Designing a minibinder against a DUF305 domain-containing protein

The target is a DUF305 domain-containing protein from Actinomycetes, or possibly one domain of it.

Target sequence: MTALLLVGLLAACQQGPPPPPPPSPATTSQTGYGPTERAFVELAISTGEQAVKLVGLTGRDDLKRNRATELTELRKLLDAPYADNHAGHDMPGMPTDAEIALAATSEEARDQFVRAHLTESLEVLRSAKQAITHPPTAAVVELMERHRTEELAAG

Starting binder sequence: SKREKEKKKLEEILKNRMSPEQKKALLFLFDIGMLPKYILKKIKKAKSIEEAEDVLMEFYEDIFR

Folding the sequences together gives this model.
Amino acid sequence: MTALLLVGLLAACQQGPPPPPPPSPATTSQTGYGPTERAFVELAISTGEQAVKLVGLTGRDDLKRNRATELTELRKLLDAPYADNHAGHDMPGMPTDAEIALAATSEEARDQFVRAHLTESLEVLRSAKQAITHPPTAAVVELMERHRTEELAAG
Amino acid sequence: SKREKEKKKLEEILKNRMSPEQKKALLFLFDIGMLPKYILKKIKKAKSIEEAEDVLMEFYEDIFR
């Protein structure tokens, strides 16, 4: 009787720790993530997607790897589905479809547009670094700035 | 400077009908150089403040849809 009660108590007391509470609803806002951060992230993803197409024409694995890493980190910051309607924007540092097409047939144009992408986006990132205060977003801005600096030094 | 003139014009356009969040986002994008050139050209050529506001509101909705 005592052994059965102890086994029964151990089986009943084998309540594992309660499962962690479910995370708050998936819609939880990020403290300090505001219109500024969202605008940067949306347009930086668009710029990065175009940049992948341009750097894909190069033999520079550092550029290819770094753009992919940056896009992964930027997408982690999204608080809503990515709009994916920015391809027509002609932002400084964003390769256009016309530039990418020309770069595919001219190494001189490709190298010129790669340099423009690196230098112009670095300037944007330095300005964004001074204005963005949301720590996870600021960390991605610093990562991207560091990448541009390293990539310009390597070239 | 040209940059300062563009910013003052942008601030004038944003005074009337834009929400605080819209103003903050659009001024931020201008300041960091991420406001597209075609948008700046359209607001420069706009025939009225209302036309320029419409250009900026459409762009804002494209970002934040």

All structures here, and all verdicts on whether binding rises, falls or holds, are computed rather than measured.

1. What happens when the binder takes glutamine in place of Ile32 and tyrosine in place of Asp62? The mutant scores far below the starting design, which remains the current lead. Ile32 rests against the target's Ser127 and Ala128, while Asp62 only grazes a target loop. The mutant cannot be placed reliably, so its contacts are unknown, and either mutation could be responsible.

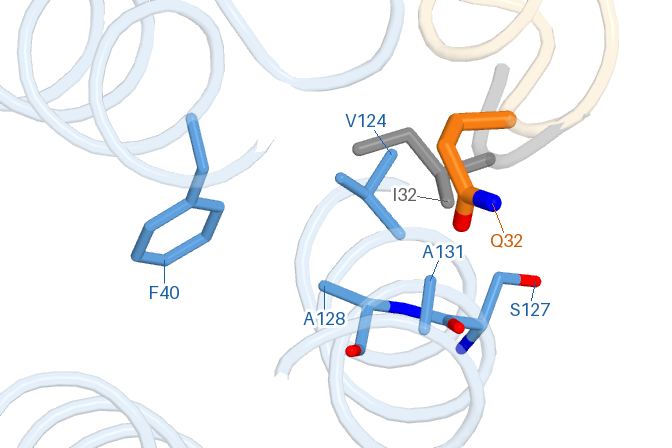
Glutamine in place of Ile32 near target Phe40, Val124, Ser127, Ala128 and Ala131, with the old side chain gray, the new one orange and target residues blue. Throughout, dashed lines are the polar contacts of just the one model drawn; the text counts only contacts that most of the models share.

2. How about tyrosine in place of Pro36 and threonine in place of Phe59? This pair is expected to make a weaker binder. Both original residues touch the target's His89, and Pro36 also reaches its Met91. The new binding position is uncertain, but losing a rigid proline and an aromatic ring may remove support for that target loop.

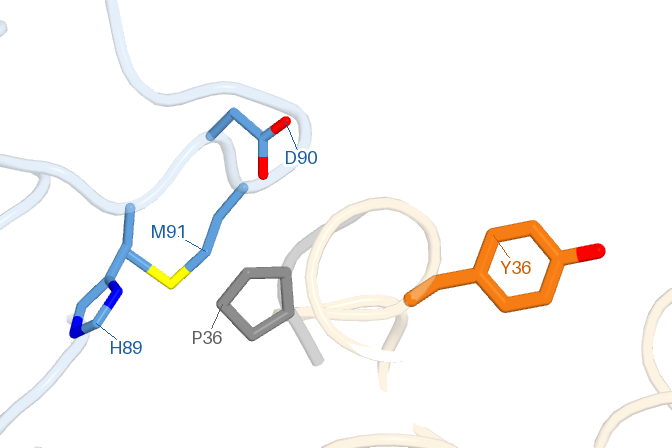
Tyrosine in place of Pro36, overlaid on the earlier pose beside target His89, Asp90 and Met91.

3. What does lysine in place of Arg3 do? It scores about level with the current lead and is not kept. Neither side chain makes lasting contact with the target from this spot in the binder's first helix, and the positive charge is preserved.

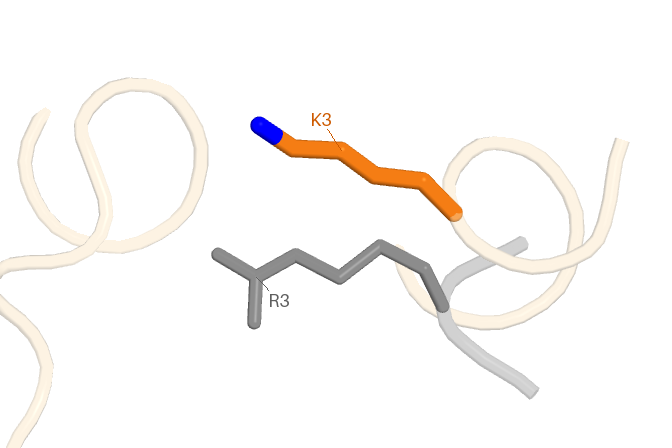
Lysine in place of Arg3, with no target residue close enough to draw.

4. Suppose we put tryptophan in place of Ile32 and tyrosine in place of Lys37? The mutant scores below the current lead. Ile32 lies against a target helix, and Lys37 makes a backbone hydrogen bond to the target's Asp90. Bulky rings may fit these sites poorly, although there is no dependable model of the new complex to show it.

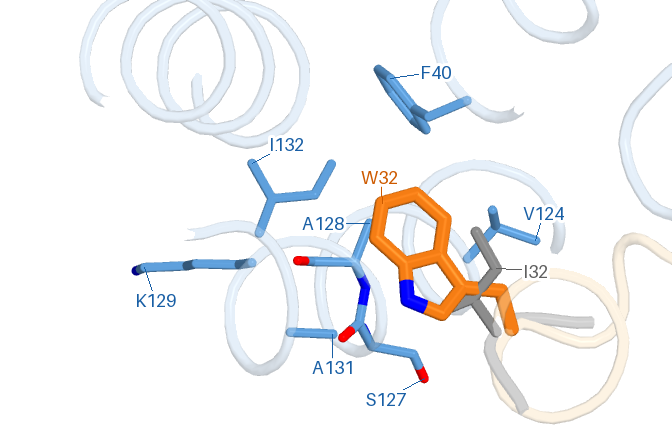
Tryptophan in place of Ile32, overlaid on the earlier pose near target residues including Val124, Ser127 and Ala128.

5. What would you expect from isoleucine in place of Phe28 and arginine in place of Lys37? The prediction is a weaker binder. Phe28 nestles among the target's Thr36, Phe40, Ala131 and Ile132, while Lys37 meets target Asp90. Where the mutant sits is unclear, but isoleucine plausibly fills less of that largely nonpolar patch than the ring does.

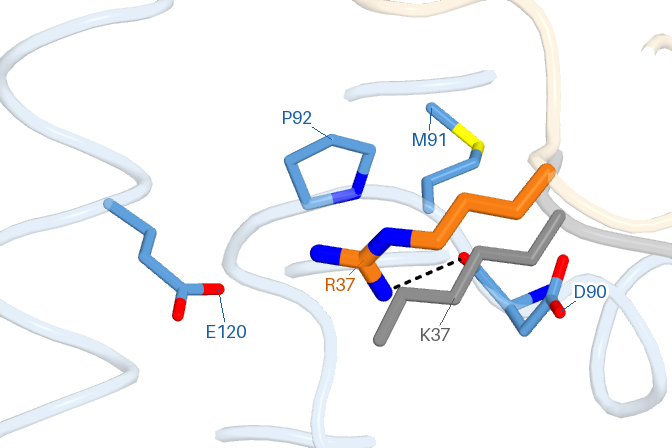
Arginine in place of Lys37, with target Asp90, Met91, Pro92 and Glu120.

6. And if arginine in place of Lys37 comes with valine in place of Ile32? This mutant scores above the current lead and takes over. Valine keeps the contacts with target Ser127 and Ala128. Arginine retains the backbone hydrogen bond to target Asp90, adds a bond to that residue's backbone, touches target Pro92 and forms a salt bridge with target Glu120. Its long, charged side chain may explain the gain, though neither mutation is tested alone.

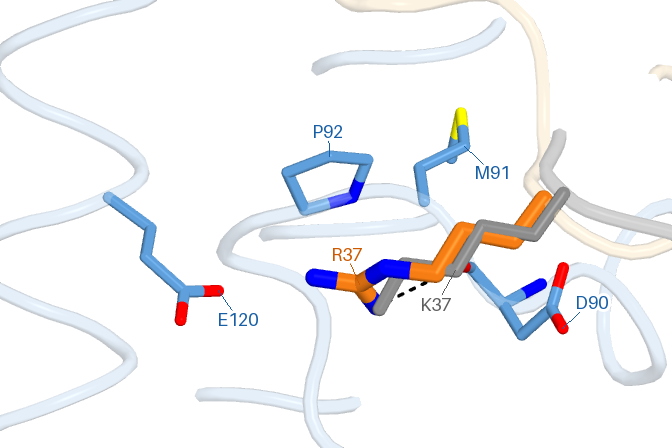
Arginine in place of Lys37, shown beside target Asp90, Met91, Pro92 and Glu120.

7. How does valine in place of Phe64 fare? It is expected to be a stronger binder and is carried forward. Phe64, near the binder's end, touches the target's Pro35, Arg38 and Ala39, and valine keeps the latter pair. Elsewhere, binder Tyr38 gains target Gly88 while binder Ile63 loses target Glu42. A smaller side chain may settle more easily here, but the contacts offer no clear reason.

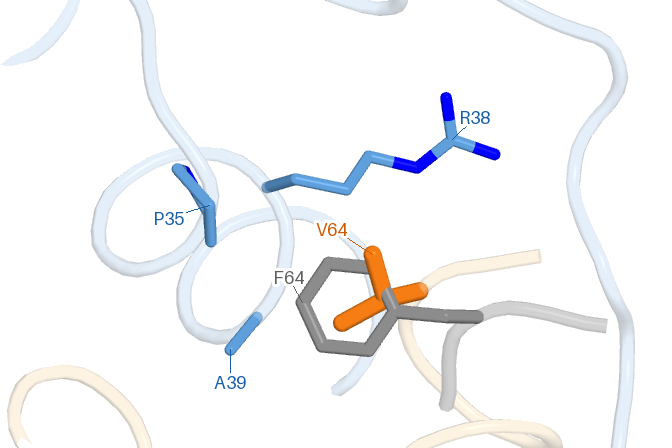
Valine in place of Phe64, with target Pro35, Arg38 and Ala39.

8. What follows from asparagine in place of both Ala25 and Val32? The mutant scores far below the current lead. Ala25 sits against target Pro35, and Val32 against target Ser127 and Ala128. No trustworthy arrangement emerges for the mutant. Burying polar amides without hydrogen-bond partners is generally costly, which may be the trouble at either site.

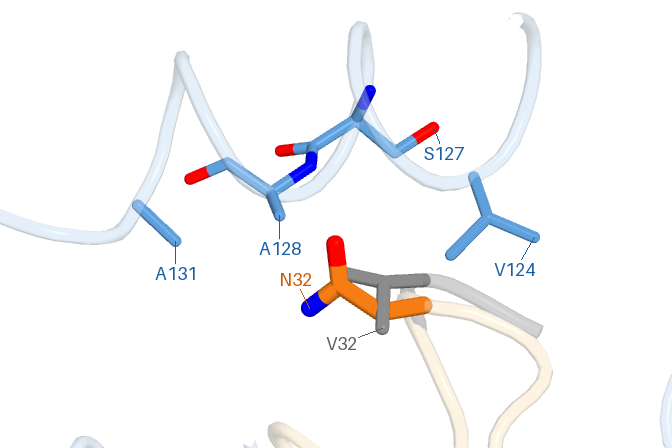
Asparagine in place of Val32, overlaid on the earlier pose with target Val124, Ser127, Ala128 and Ala131.

9. What about threonine in place of Ala25 with isoleucine in place of Pro36? A much weaker binder is expected. The original residues meet the target's Pro35 and its His89 and Met91, respectively, and the mutant's placement is unresolved. Branched side chains might crowd these spots, or the binder's loop might depend on proline's stiffness.

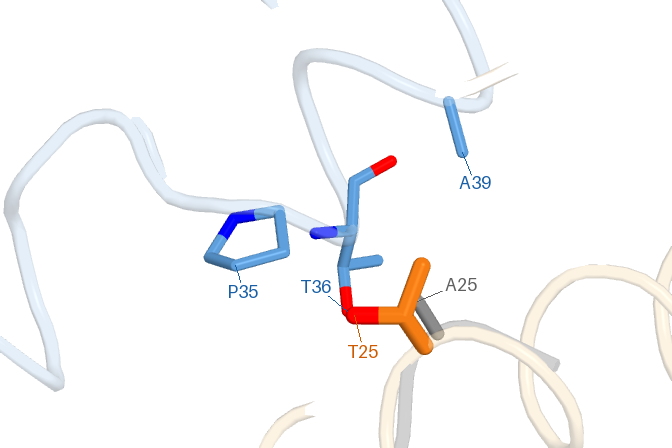
Threonine in place of Ala25, overlaid on the earlier pose with target Pro35, Thr36 and Ala39.

10. Where does leucine in place of the binder's Ile43 leave us? It scores below the current lead. Neither residue holds a contact with the target, yet the binder shifts and its Tyr38 loses target Gly88. The effect is presumably indirect, perhaps passing through the packing of the binder's third helix.

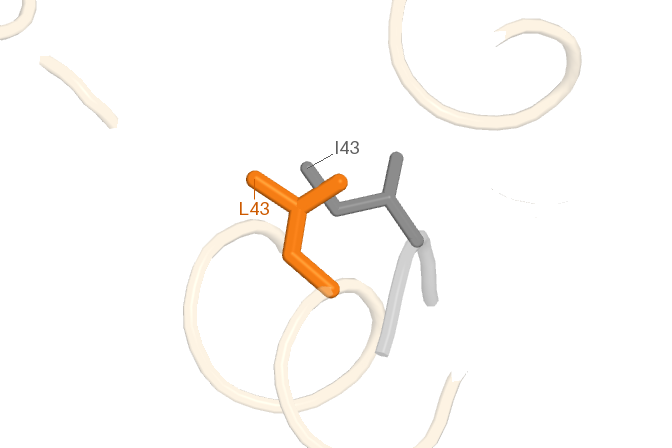
Leucine in place of Ile43, with no target residue within drawing range.

11. What comes of glutamine in place of Phe59? This mutant is expected to be a far weaker binder. Phe59, in the fourth helix, only brushes target Leu43 and His89, and glutamine makes no persistent contact. As the binder moves, its Val32 gains target Val124, but its Phe28 loses target Ile132 and its Leu29 loses target Ala39 and Leu43. The ring therefore seems to brace the binding face.

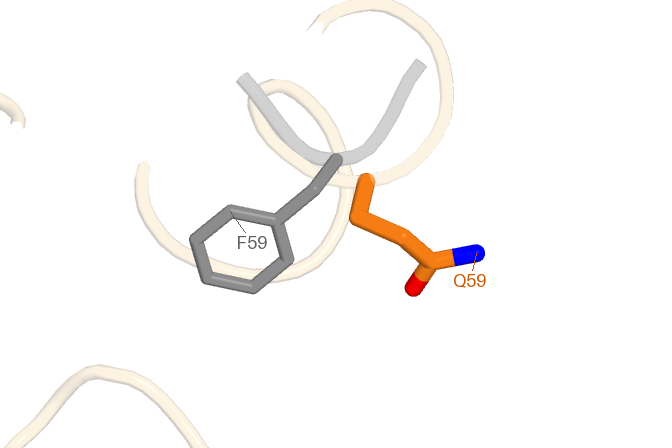
Glutamine in place of Phe59, with the old binder overlaid on the new pose and no target residue near enough to draw.

12. How do serine in place of Val32 and methionine in place of Arg37 compare with the current lead? Together they score far below it. Serine merely skims target Val124 and Ser127, while methionine gives up arginine's hydrogen bonds to target Asp90 and its contact with target Pro92. The binder also shifts, parting its Phe28 from target Ile132 and breaking the backbone hydrogen bond from its Tyr38 to Asp90.

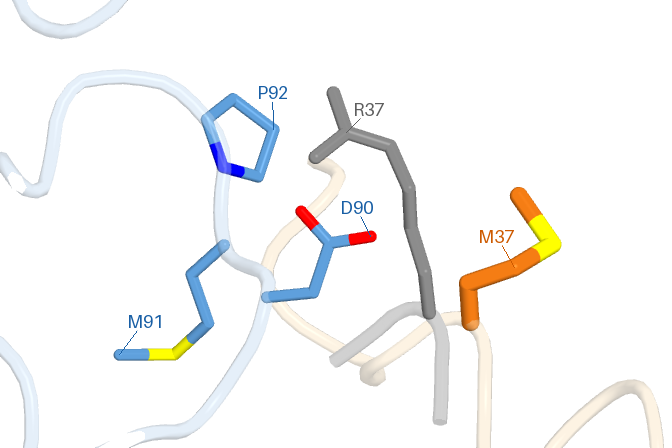
Methionine in place of Arg37, with target Asp90, Met91 and Pro92.

13. What, then, does serine in place of Val32 do alone? It also scores far below the current lead. Valine's snug fit against target Ser127 and Ala128 becomes a glancing touch on target Val124 and Ser127. This mutation suffices for a large loss, suggesting that the site needs nonpolar bulk, consistent with the earlier glutamine and asparagine mutants.

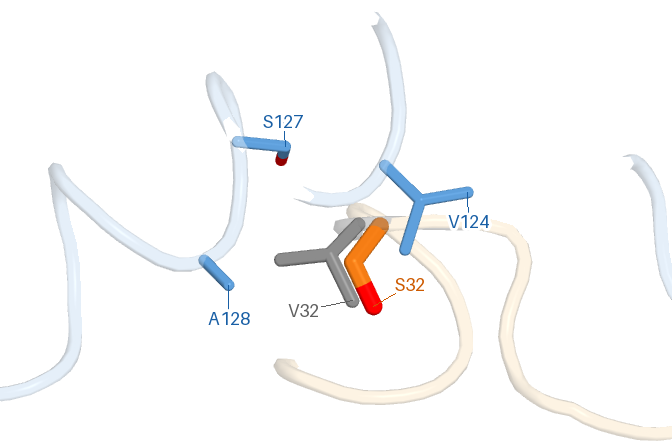
Serine in place of Val32, with target Val124, Ser127 and Ala128.

14. What if we try asparagine in place of Tyr38 and valine in place of Ile63? The result is expected to be a stronger binder and becomes the current lead. Tyrosine's spread across target Gly88, His89 and Asp90 narrows to a hydrogen bond with the Asp90 backbone, and binder Arg37 trades its hydrogen bonds to Asp90 for a salt bridge. Valine preserves the contacts with target Ala39 and Leu43. Either mutation may supply the benefit.

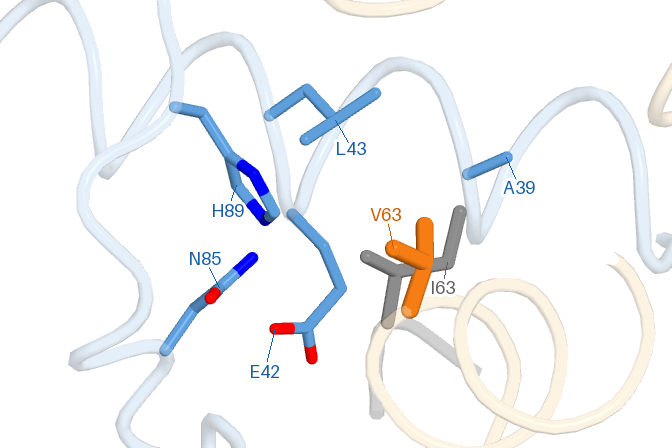
Valine in place of Ile63, with target Ala39, Glu42, Leu43, Asn85 and His89.

15. Which way do lysine in place of Glu58 and serine in place of Asp62 take us? The mutant scores above the current lead, and both mutations stay. Position 58 has no stable target contact before or after. Asp62 grazes target Ala83, and serine adds faint contacts with target Glu42, Asn85 and His86. Removing negative charge may ease repulsion from this acidic target, though the mutations' shares cannot be separated.

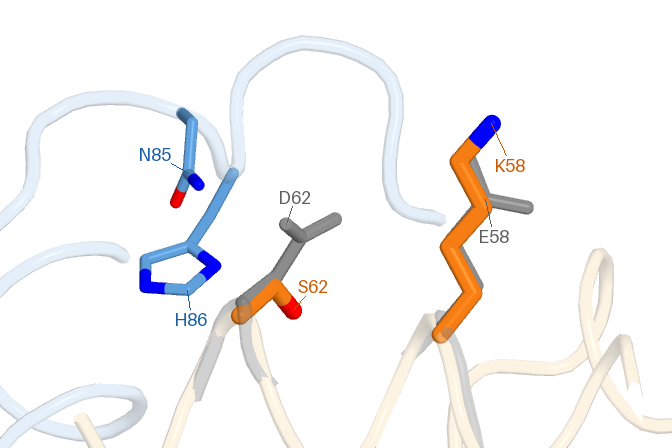
Serine in place of Asp62 and lysine in place of Glu58, with target Asn85 and His86.

16. What is your guess for isoleucine in place of Lys24 and leucine in place of Phe28? A far weaker binder is predicted. Position 24 loses its light touch on target Thr36. Leucine keeps target Thr36 and Ala131 but misses Phe40, Ala128 and Ile132, and binder Val63 loses target Glu42. Being nonpolar is probably not enough at position 28 without the ring's breadth.

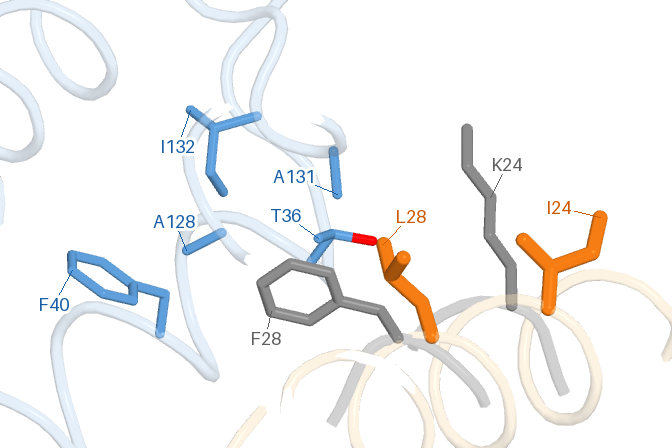
Leucine in place of Phe28 and isoleucine in place of Lys24, with target Thr36, Phe40, Ala128, Ala131 and Ile132.

17. How about threonine in place of Ser19 and isoleucine in place of Val63? This combination scores below the current lead. Position 19 stays out of the interface. Isoleucine retains target Ala39, Leu43 and His86 but drops Glu42, and neighboring binder Val64 loses target Ala39. The extra carbon may crowd this corner, although an indirect effect of threonine remains possible.

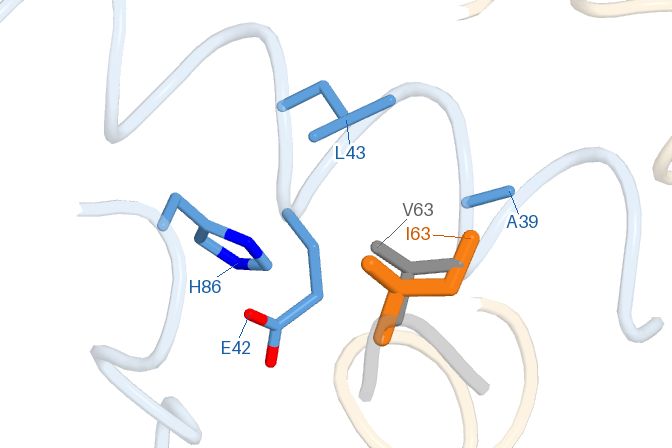
Isoleucine in place of Val63, with target Ala39, Glu42, Leu43 and His86.

18. What happens with asparagine in place of Lys24 and glutamine in place of Phe28? The mutant is expected to be a much weaker binder. Position 24 no longer brushes target Thr36. Glutamine hydrogen-bonds to that threonine but abandons the rest of the ring's patch, and binder Leu29 loses target Leu43. New contacts from binder Arg37 and Asn38 to target Asp90 apparently cannot make up for the lost nonpolar packing.

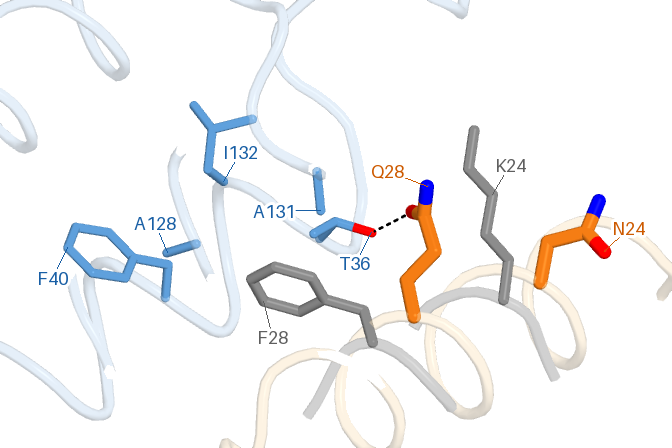
Glutamine in place of Phe28 and asparagine in place of Lys24, with target Thr36, Phe40, Ala128, Ala131 and Ile132.

19. What does phenylalanine in place of Met18 bring? It scores above the current lead and is adopted. Neither residue at this loop position is in regular contact with the target, so the contacts do not explain the gain. The ring might steady the binder's own fold.

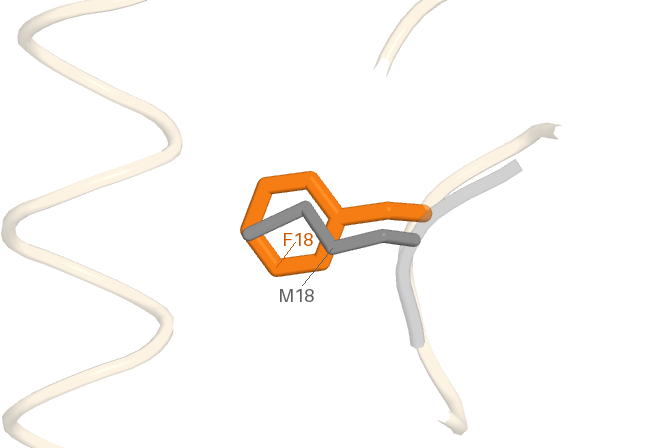
Phenylalanine in place of Met18, with no target residue close enough to show.

This last mutant is the best design overall and scores far above the start. It carries Phe18, Val32, Arg37, Asn38, Lys58, Ser62, Val63 and Val64, and its interface is predicted with confidence.

Final binder sequence: SKREKEKKKLEEILKNRFSPEQKKALLFLFDVGMLPRNILKKIKKAKSIEEAEDVLMKFYESVVR

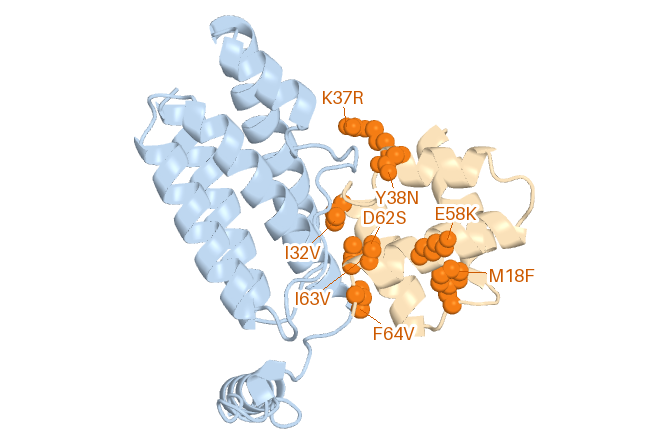
The whole final complex, with the target pale blue, the binder pale orange and side chains that differ from the start as orange spheres.

So what does this target want from a binder? The predictions favor a nonpolar face against its helices: an aromatic ring at binder position 28, a compact valine at 32 and probably a small residue at 25. Binder Leu29 and Met34, never varied, extend that face over target Ala39, Phe40, Leu43 and Val124. At the target loop around His89 and Asp90, the favored combination is binder Pro36, a positive Arg37 and a hydrogen-bonding Asn38. Toward the binder's end, the predictions prefer Phe59 as an apparent brace, small nonpolar side chains at 63 and 64, and less negative charge across 58 and 62.

They disfavor polar residues at binder position 32 and mutants that give up the ring at 28 or 59, though evidence from paired mutations, as at 25, 28 and 36, is less certain. Binder positions away from the target matter too, with phenylalanine favored over methionine at 18 and isoleucine over leucine at 43.